# A minibinder against an SCP2 domain-containing protein

Our target is an SCP2 domain-containing protein from Anaerolineae.

Target sequence: MRPRTCAQAIEGMALSLDPEQAGDMETVIQFHVSGEGGGEWYLTIQDGQCRCERGVAAKPALTITTPADVWLAIARKELSGAMALMTGKYKAQGKMGLLLKMDKIFSRPLTEADVAARGWLEE

Starting binder sequence: MYEEALRILGGAKNGKVYESFRTVLSSIRRLKANGMSRDDEEEVRNLKELLIIIAKGYLEMLRKAAQ

All the structures and binding outcomes we discuss are computed, and none has been measured.

## Helix 3 and its neighbours on helix 2

We begin with the binder's Tyr58 to Ala. Carrying this change, the binder is predicted to attach far less firmly than the starting design, our reference. Tyr58, on helix 3, only grazes the target's Met86, yet the mutant has no reliable bound arrangement. So light a contact hardly explains that; perhaps the ring also supports the binder's own fold.

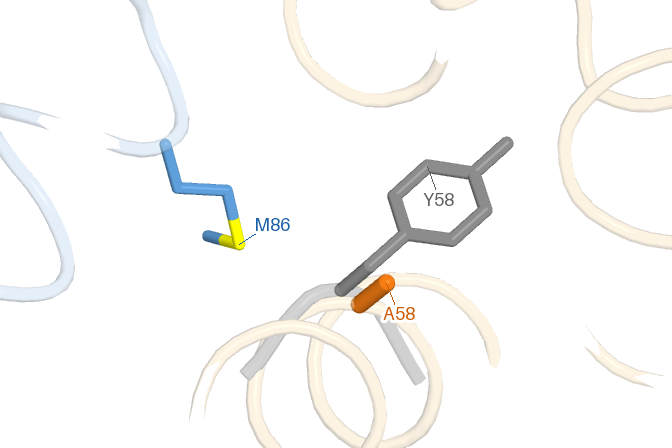
Tyr58 to Ala near the target's Met86, with the old side chain gray, the new one orange and target residues blue. Throughout, dashed lines are the polar contacts of just the one model drawn; the text counts only contacts that most of the models share.

Basically, Glu43 to Leu pushes predicted binding far downward. Glu43, earlier on helix 3, rests against the target's Lys95 and hydrogen-bonds to the backbone of Met96 and Gly97. Leucine's side chain cannot make such bonds, which probably explains why the complex becomes uncertain.

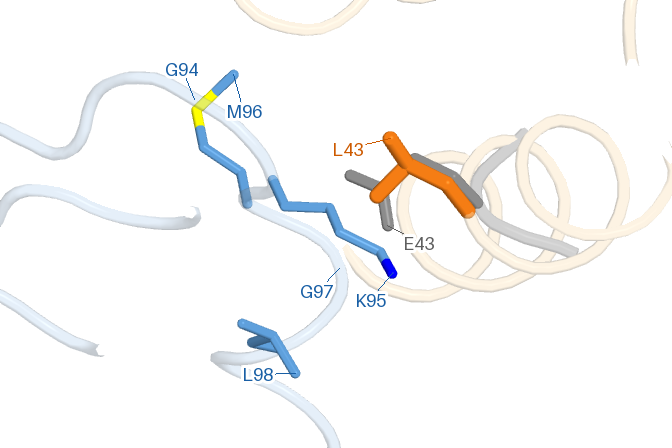
Glu43 to Leu, laid onto the reference pose, beside target residues Gly94 to Leu98.

Next the binder is altered by Glu49 to Arg, Ile53 to Val and Ile54 to Val. Its modelled grip is thereby loosened. These helix 3 positions keep their target partners: 49 lies against Leu100, 53 skims Ala82 and Leu100, and 54 meets Met86. The binder's Val17 even gains a backbone hydrogen bond with Met86. The contacts leave the loss unexplained, though smaller side chains or the reversed charge could contribute.

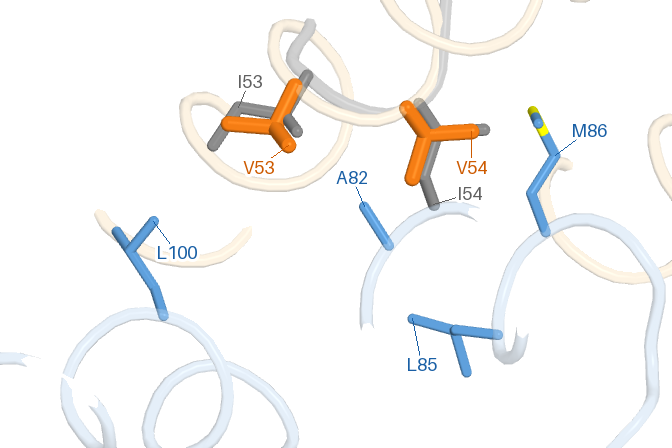
Ile54 to Val and Ile53 to Val, with the target's Ala82, Leu85, Met86 and Leu100.

Judged against the reference, the mutant with Lys16 to Leu, Glu43 to Tyr and Ile54 to Arg has a far looser predicted hold. In the reference, Lys16 on helix 2 leans on the target's Thr87. The mutant cannot be placed with confidence. Losing the glutamate may be enough, but putting a charge against the target's greasy Met86 is also suspect.

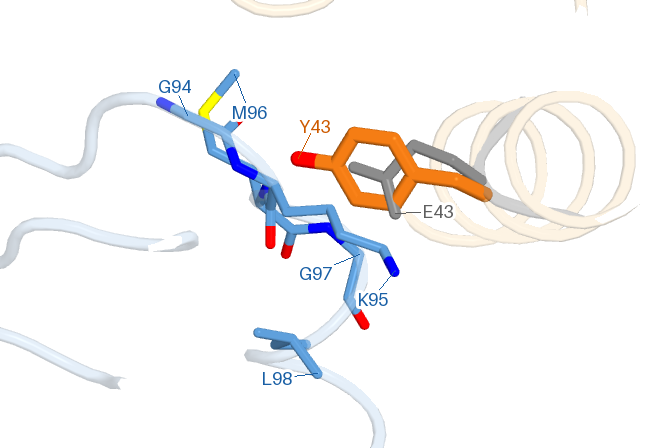
Glu43 to Tyr, superimposed on the reference pose, with the target's Gly94 to Leu98.

Carrying Val17 to Leu, Glu43 to Asp and Asn46 to Phe, the binder is expected to attach far less firmly. Val17 ordinarily touches the target's Met86, and Asn46 its Gly97; now no dependable complex emerges. Aspartate keeps the charge but is one carbon shorter, so it may fall short of the target's backbone. The two larger side chains could also crowd the interface.

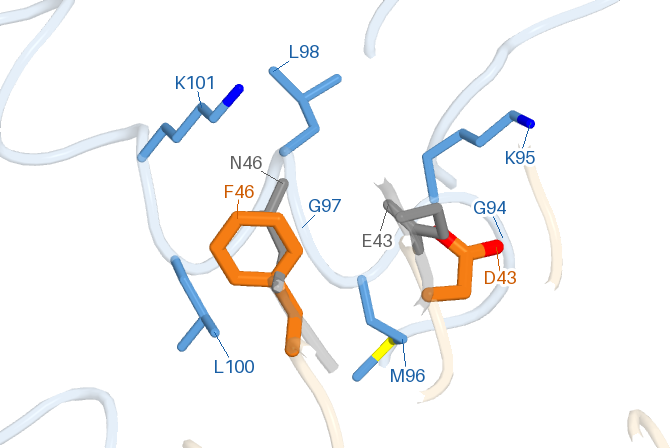
Asn46 to Phe and Glu43 to Asp, with the target's Gly94 to Leu98, Leu100 and Lys101.

Basically, combining Ser20 to Trp, Glu42 to Asp and Glu43 to Ile sends computed binding steeply downward. In the reference, Ser20 on helix 2 nestles against the target's Met86 and hydrogen-bonds to the backbone of Leu85 and Met86, while Glu42 forms a salt bridge with the target's Lys101. All three changes disturb polar contacts, so we cannot say which leaves the binder without a settled position.

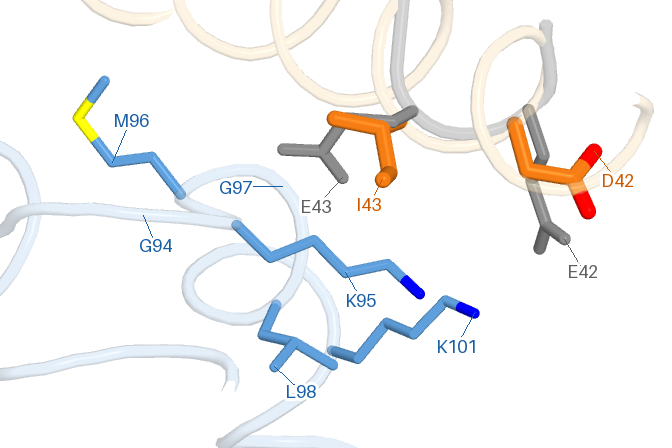
Glu43 to Ile and Glu42 to Asp, laid onto the reference pose, near the target's Lys95 to Gly97 and Lys101.

## Around the target's Met96 and Gly97

Now the binder is altered by Glu43 to Pro alone. Its predicted grip is greatly loosened, and its placement becomes unreliable. Proline removes the carboxylate that bonds to the target's backbone, and it may also distort helix 3.

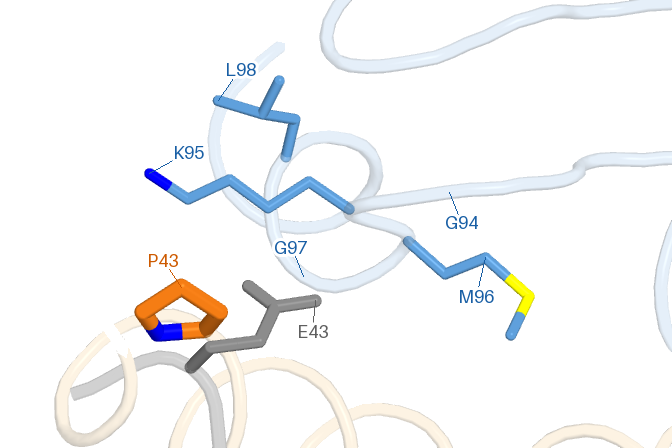
Glu43 to Pro, overlaid on the reference pose, beside the target's Gly94 to Leu98.

Compared with the reference, the mutant with Glu43 to Asp, Ile53 to Val and Ile54 to Thr has a much looser modelled hold. It finds no convincing position on the target. We have seen Val53 in a mutant that still docks, so suspicion falls more on the shortened acid, or on the polar threonine facing the target's Met86.

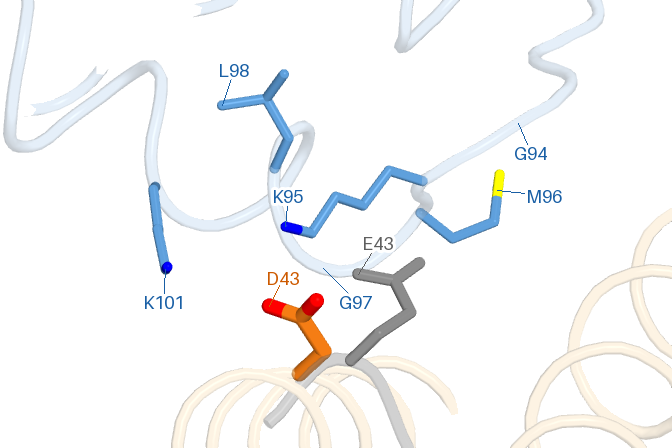
Glu43 to Asp, with the target's Gly94 to Leu98 and Lys101.

With Glu43 to Ala, Leu50 to Lys and Ile53 to Tyr, the binder is predicted to attach much less firmly. Leu50, in the middle of helix 3, normally sits against the target's Leu85 and Leu100. Lysine brings a charge between those hydrocarbons while alanine gives up the hydrogen bonds at 43. Either could account for the unresolved complex, and the tyrosine's part is unknown.

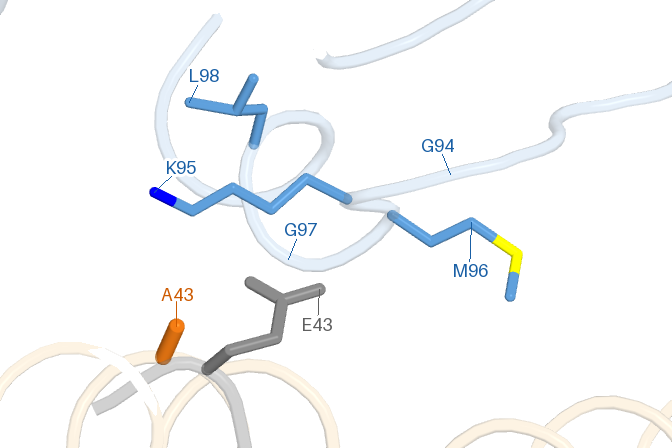
Glu43 to Ala, placed on the reference pose, with the target's Gly94 to Leu98.

Basically, Val24 to Ile leaves predicted binding about where it is. Both side chains reach from helix 2 to the target's Met96, although the binder's neighbouring Thr23 loses its contact with that methionine. The site seems to tolerate an extra carbon without rewarding it, and we keep valine.

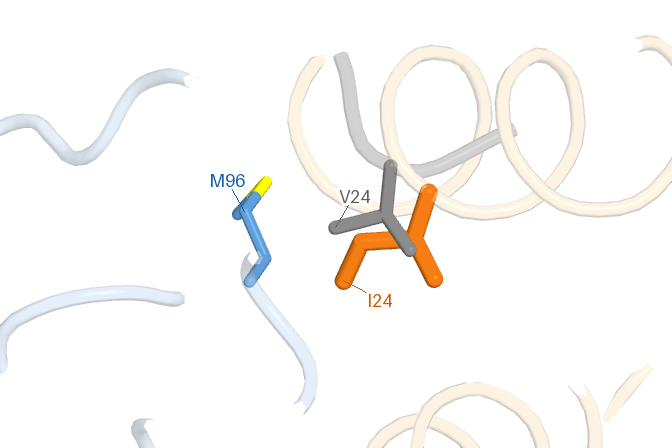
Val24 to Ile beside the target's Met96.

## The hydrophobic middle of the interface

Here the binder is altered by Leu50 to Asn. Its computed grip is sharply loosened, with no trustworthy bound structure. Asparagine is close to leucine in size, but its amide needs hydrogen-bond partners that the side chains of the target's Leu85 and Leu100 cannot offer. We infer that hydrophobic character matters here.

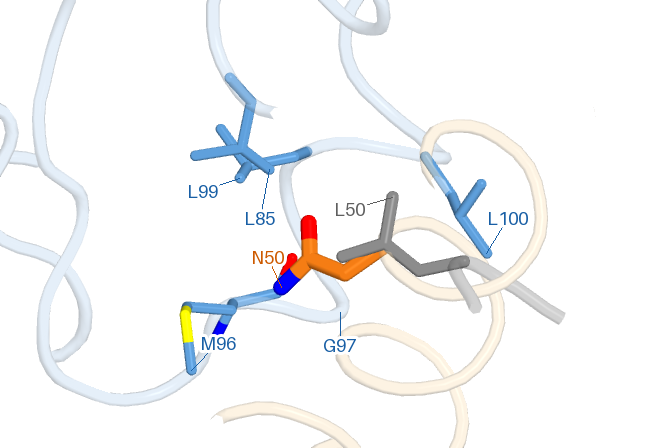
Leu50 to Asn, laid onto the reference pose, among the target's Leu85, Met96, Gly97, Leu99 and Leu100.

Judged against the reference, the mutant with Val17 to Met, Leu47 to Ile and Tyr58 to Trp has a far weaker predicted hold. The original residues at 17 and 58 border the target's Met86, and Leu47 presses on its Met96. All the replacements are hydrophobic, yet the docking is doubtful. Shape may be the trouble, though we cannot tell at which position.

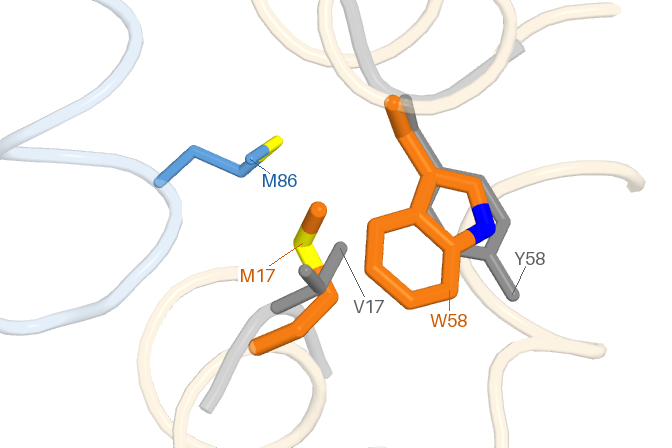
Val17 to Met and Tyr58 to Trp around the target's Met86.

Carrying Glu19 to Gln, Ile53 to Met and Met61 to Val, the binder is expected to attach less firmly. Position 19, on helix 2, has no lasting target contact either way. Met53 settles against the target's Ala82 but no longer skims Leu100. On helix 3, Val61 meets the target's Met83, whereas Met61 brushes Met86. Meanwhile the target's Met96 gains the binder's Leu50 as a partner and loses Val24. This reshuffling offers no clear cause for the decline.

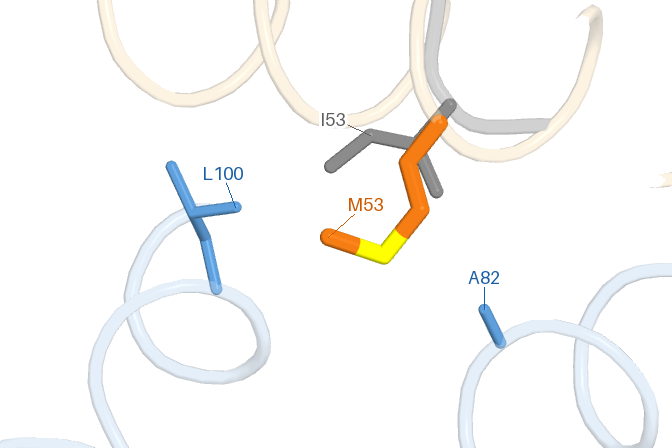
Ile53 to Met, with the target's Ala82 and Leu100.

Basically, Glu43 to Asp, Leu47 to Ile and Leu50 to Phe together drive modelled binding far downward. The three original residues follow one face of helix 3, covering the target's Lys95 to Gly97, Leu85 and Leu100. Reshaping them all leaves no credible complex. Aspartate again accompanies a large loss, but we never see it alone.

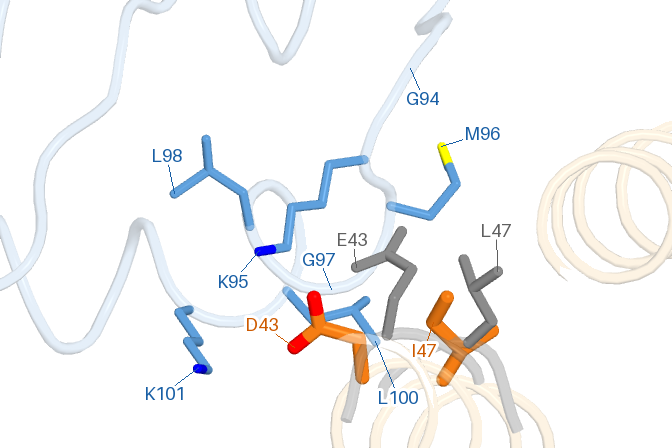
Glu43 to Asp and Leu47 to Ile, near the target's Lys95, Met96, Gly97 and Leu100.

## Facing the target's Gly97 and Met86

The binder is next altered by Asn46 to Val. Its predicted grip is greatly loosened. Asn46 lies over the target's Gly97, and with valine there the binder has no assured placement. Valine branches right beside the backbone, which is unfavorable in a helix and may fit poorly against a glycine, where the target's main chain is exposed.

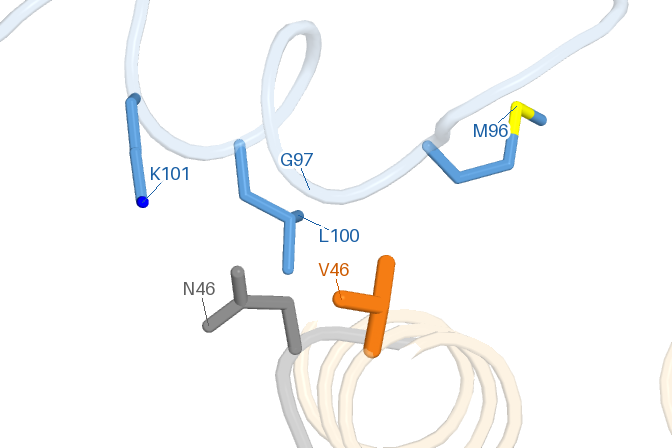
Asn46 to Val, with the target's Met96, Gly97, Leu100 and Lys101.

Judged against the reference, the mutant with Ser27 to Asn, Asn46 to Leu and Lys64 to Arg has a firmer predicted hold. Leu46 keeps the contact with the target's Gly97 and extends to Leu100. On helix 2, Asn27 lightly touches the target's Gly94 as well as the Met96 that serine grazes. Position 64, near the end of helix 3, makes no steady contact before or after.

The gain comes despite losing the binder's Thr23 contact with Met96 and its Glu42 salt bridge with Lys101. Leucine is a plausible contributor, since it reaches farther than valine and suits a helix better, but no mutant isolates it. All three changes carry forward into our new reference.

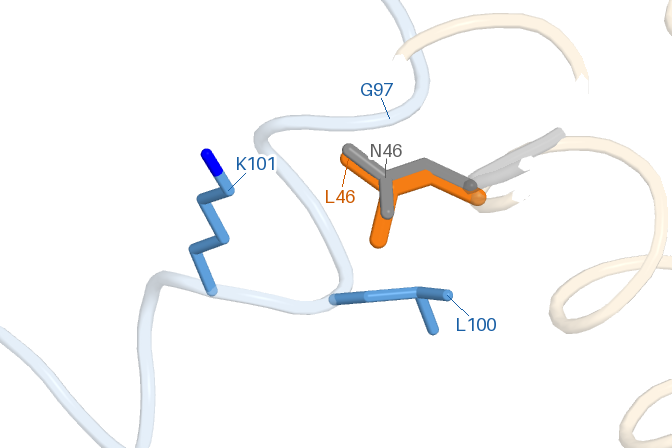
Asn46 to Leu, with the target's Gly97, Leu100 and Lys101.

Carrying Ile54 to Phe as well, the binder is predicted to attach more firmly than that new reference. Isoleucine contacts the target's Met86, whereas the ring spans both Leu85 and Met86. The binder's Tyr58 now sits fully against Met86 and its Met61 meets Thr87, although Leu50 lets go of Leu85. A larger hydrophobic side chain appears to fill this patch better, consistent with the losses in mutants containing Val, Thr or Arg here. This mutant becomes the reference.

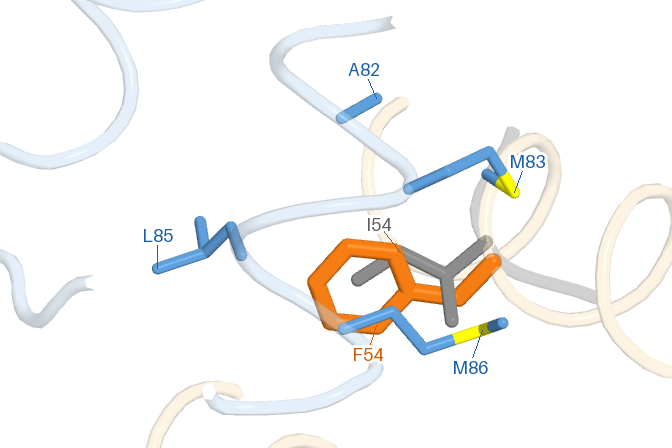
Ile54 to Phe, with the target's Ala82, Met83, Leu85 and Met86.

Basically, Val17 to Arg, Val24 to Lys and Glu43 to Lys push expected binding far downward. The valines normally touch the target's Met86 and Met96, so long, charged side chains replace compact hydrophobic ones. Lysine at 43 also cannot accept hydrogen bonds as glutamate does, and may be repelled by the target's Lys95. Any of these could explain why no well-defined complex remains, and the reference stands.

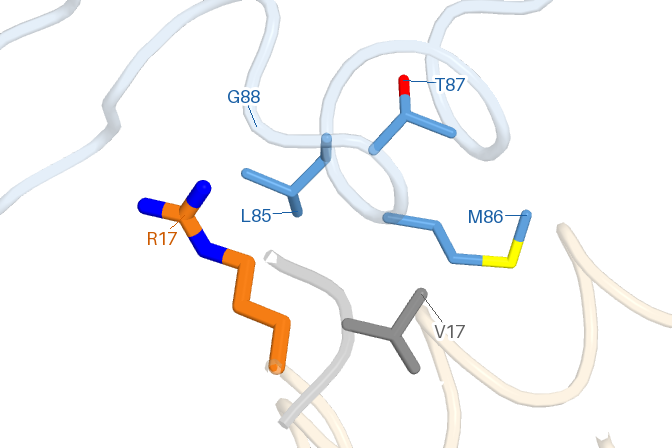
Val17 to Arg, with the target's Leu85, Met86, Thr87 and Gly88.

## What the target wants from a binder

The best design carries Ser27 to Asn, Asn46 to Leu, Ile54 to Phe and Lys64 to Arg. It is predicted to bind far better than the starting design, with a confidently modelled interface.

Final binder sequence: MYEEALRILGGAKNGKVYESFRTVLSNIRRLKANGMSRDDEEEVRLLKELLIIFAKGYLEMLRRAAQ

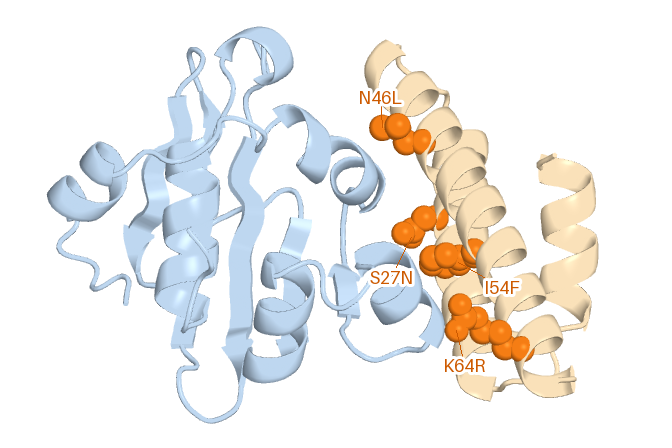
The whole final complex, with the target pale blue, the binder pale orange and side chains that differ from the start as orange spheres.

The predictions favor a mostly hydrophobic face with well-placed hydrogen bonds to the target's backbone. Keep the binder's Glu43 against the target's Lys95 to Gly97: every mutant replacing it suffers a large predicted loss, including those with Leu or Pro as the only change. The binder's Ser20 bonds to the backbone of Leu85 and Met86, though its importance is never tested alone.

Around the target's Leu85, Met86 and Thr87, the models favor Phe54 and Tyr58 on the binder, accompanied by Val17, Lys16 and Met61. For the target's Met96, they retain Leu47 and accept Val or Ile at 24. The binder's Leu46 covers the target's Gly97, Leu100 and Lys101, while Leu50 and Glu49 also meet Leu100. The salt bridge from Glu42 appears dispensable.

The predictions argue against alanine at 58, valine at 46 and a polar residue at 50. Less certainly, because those changes come in groups, they discourage shrinking position 54 or placing charges against the target's Met86 and Met96.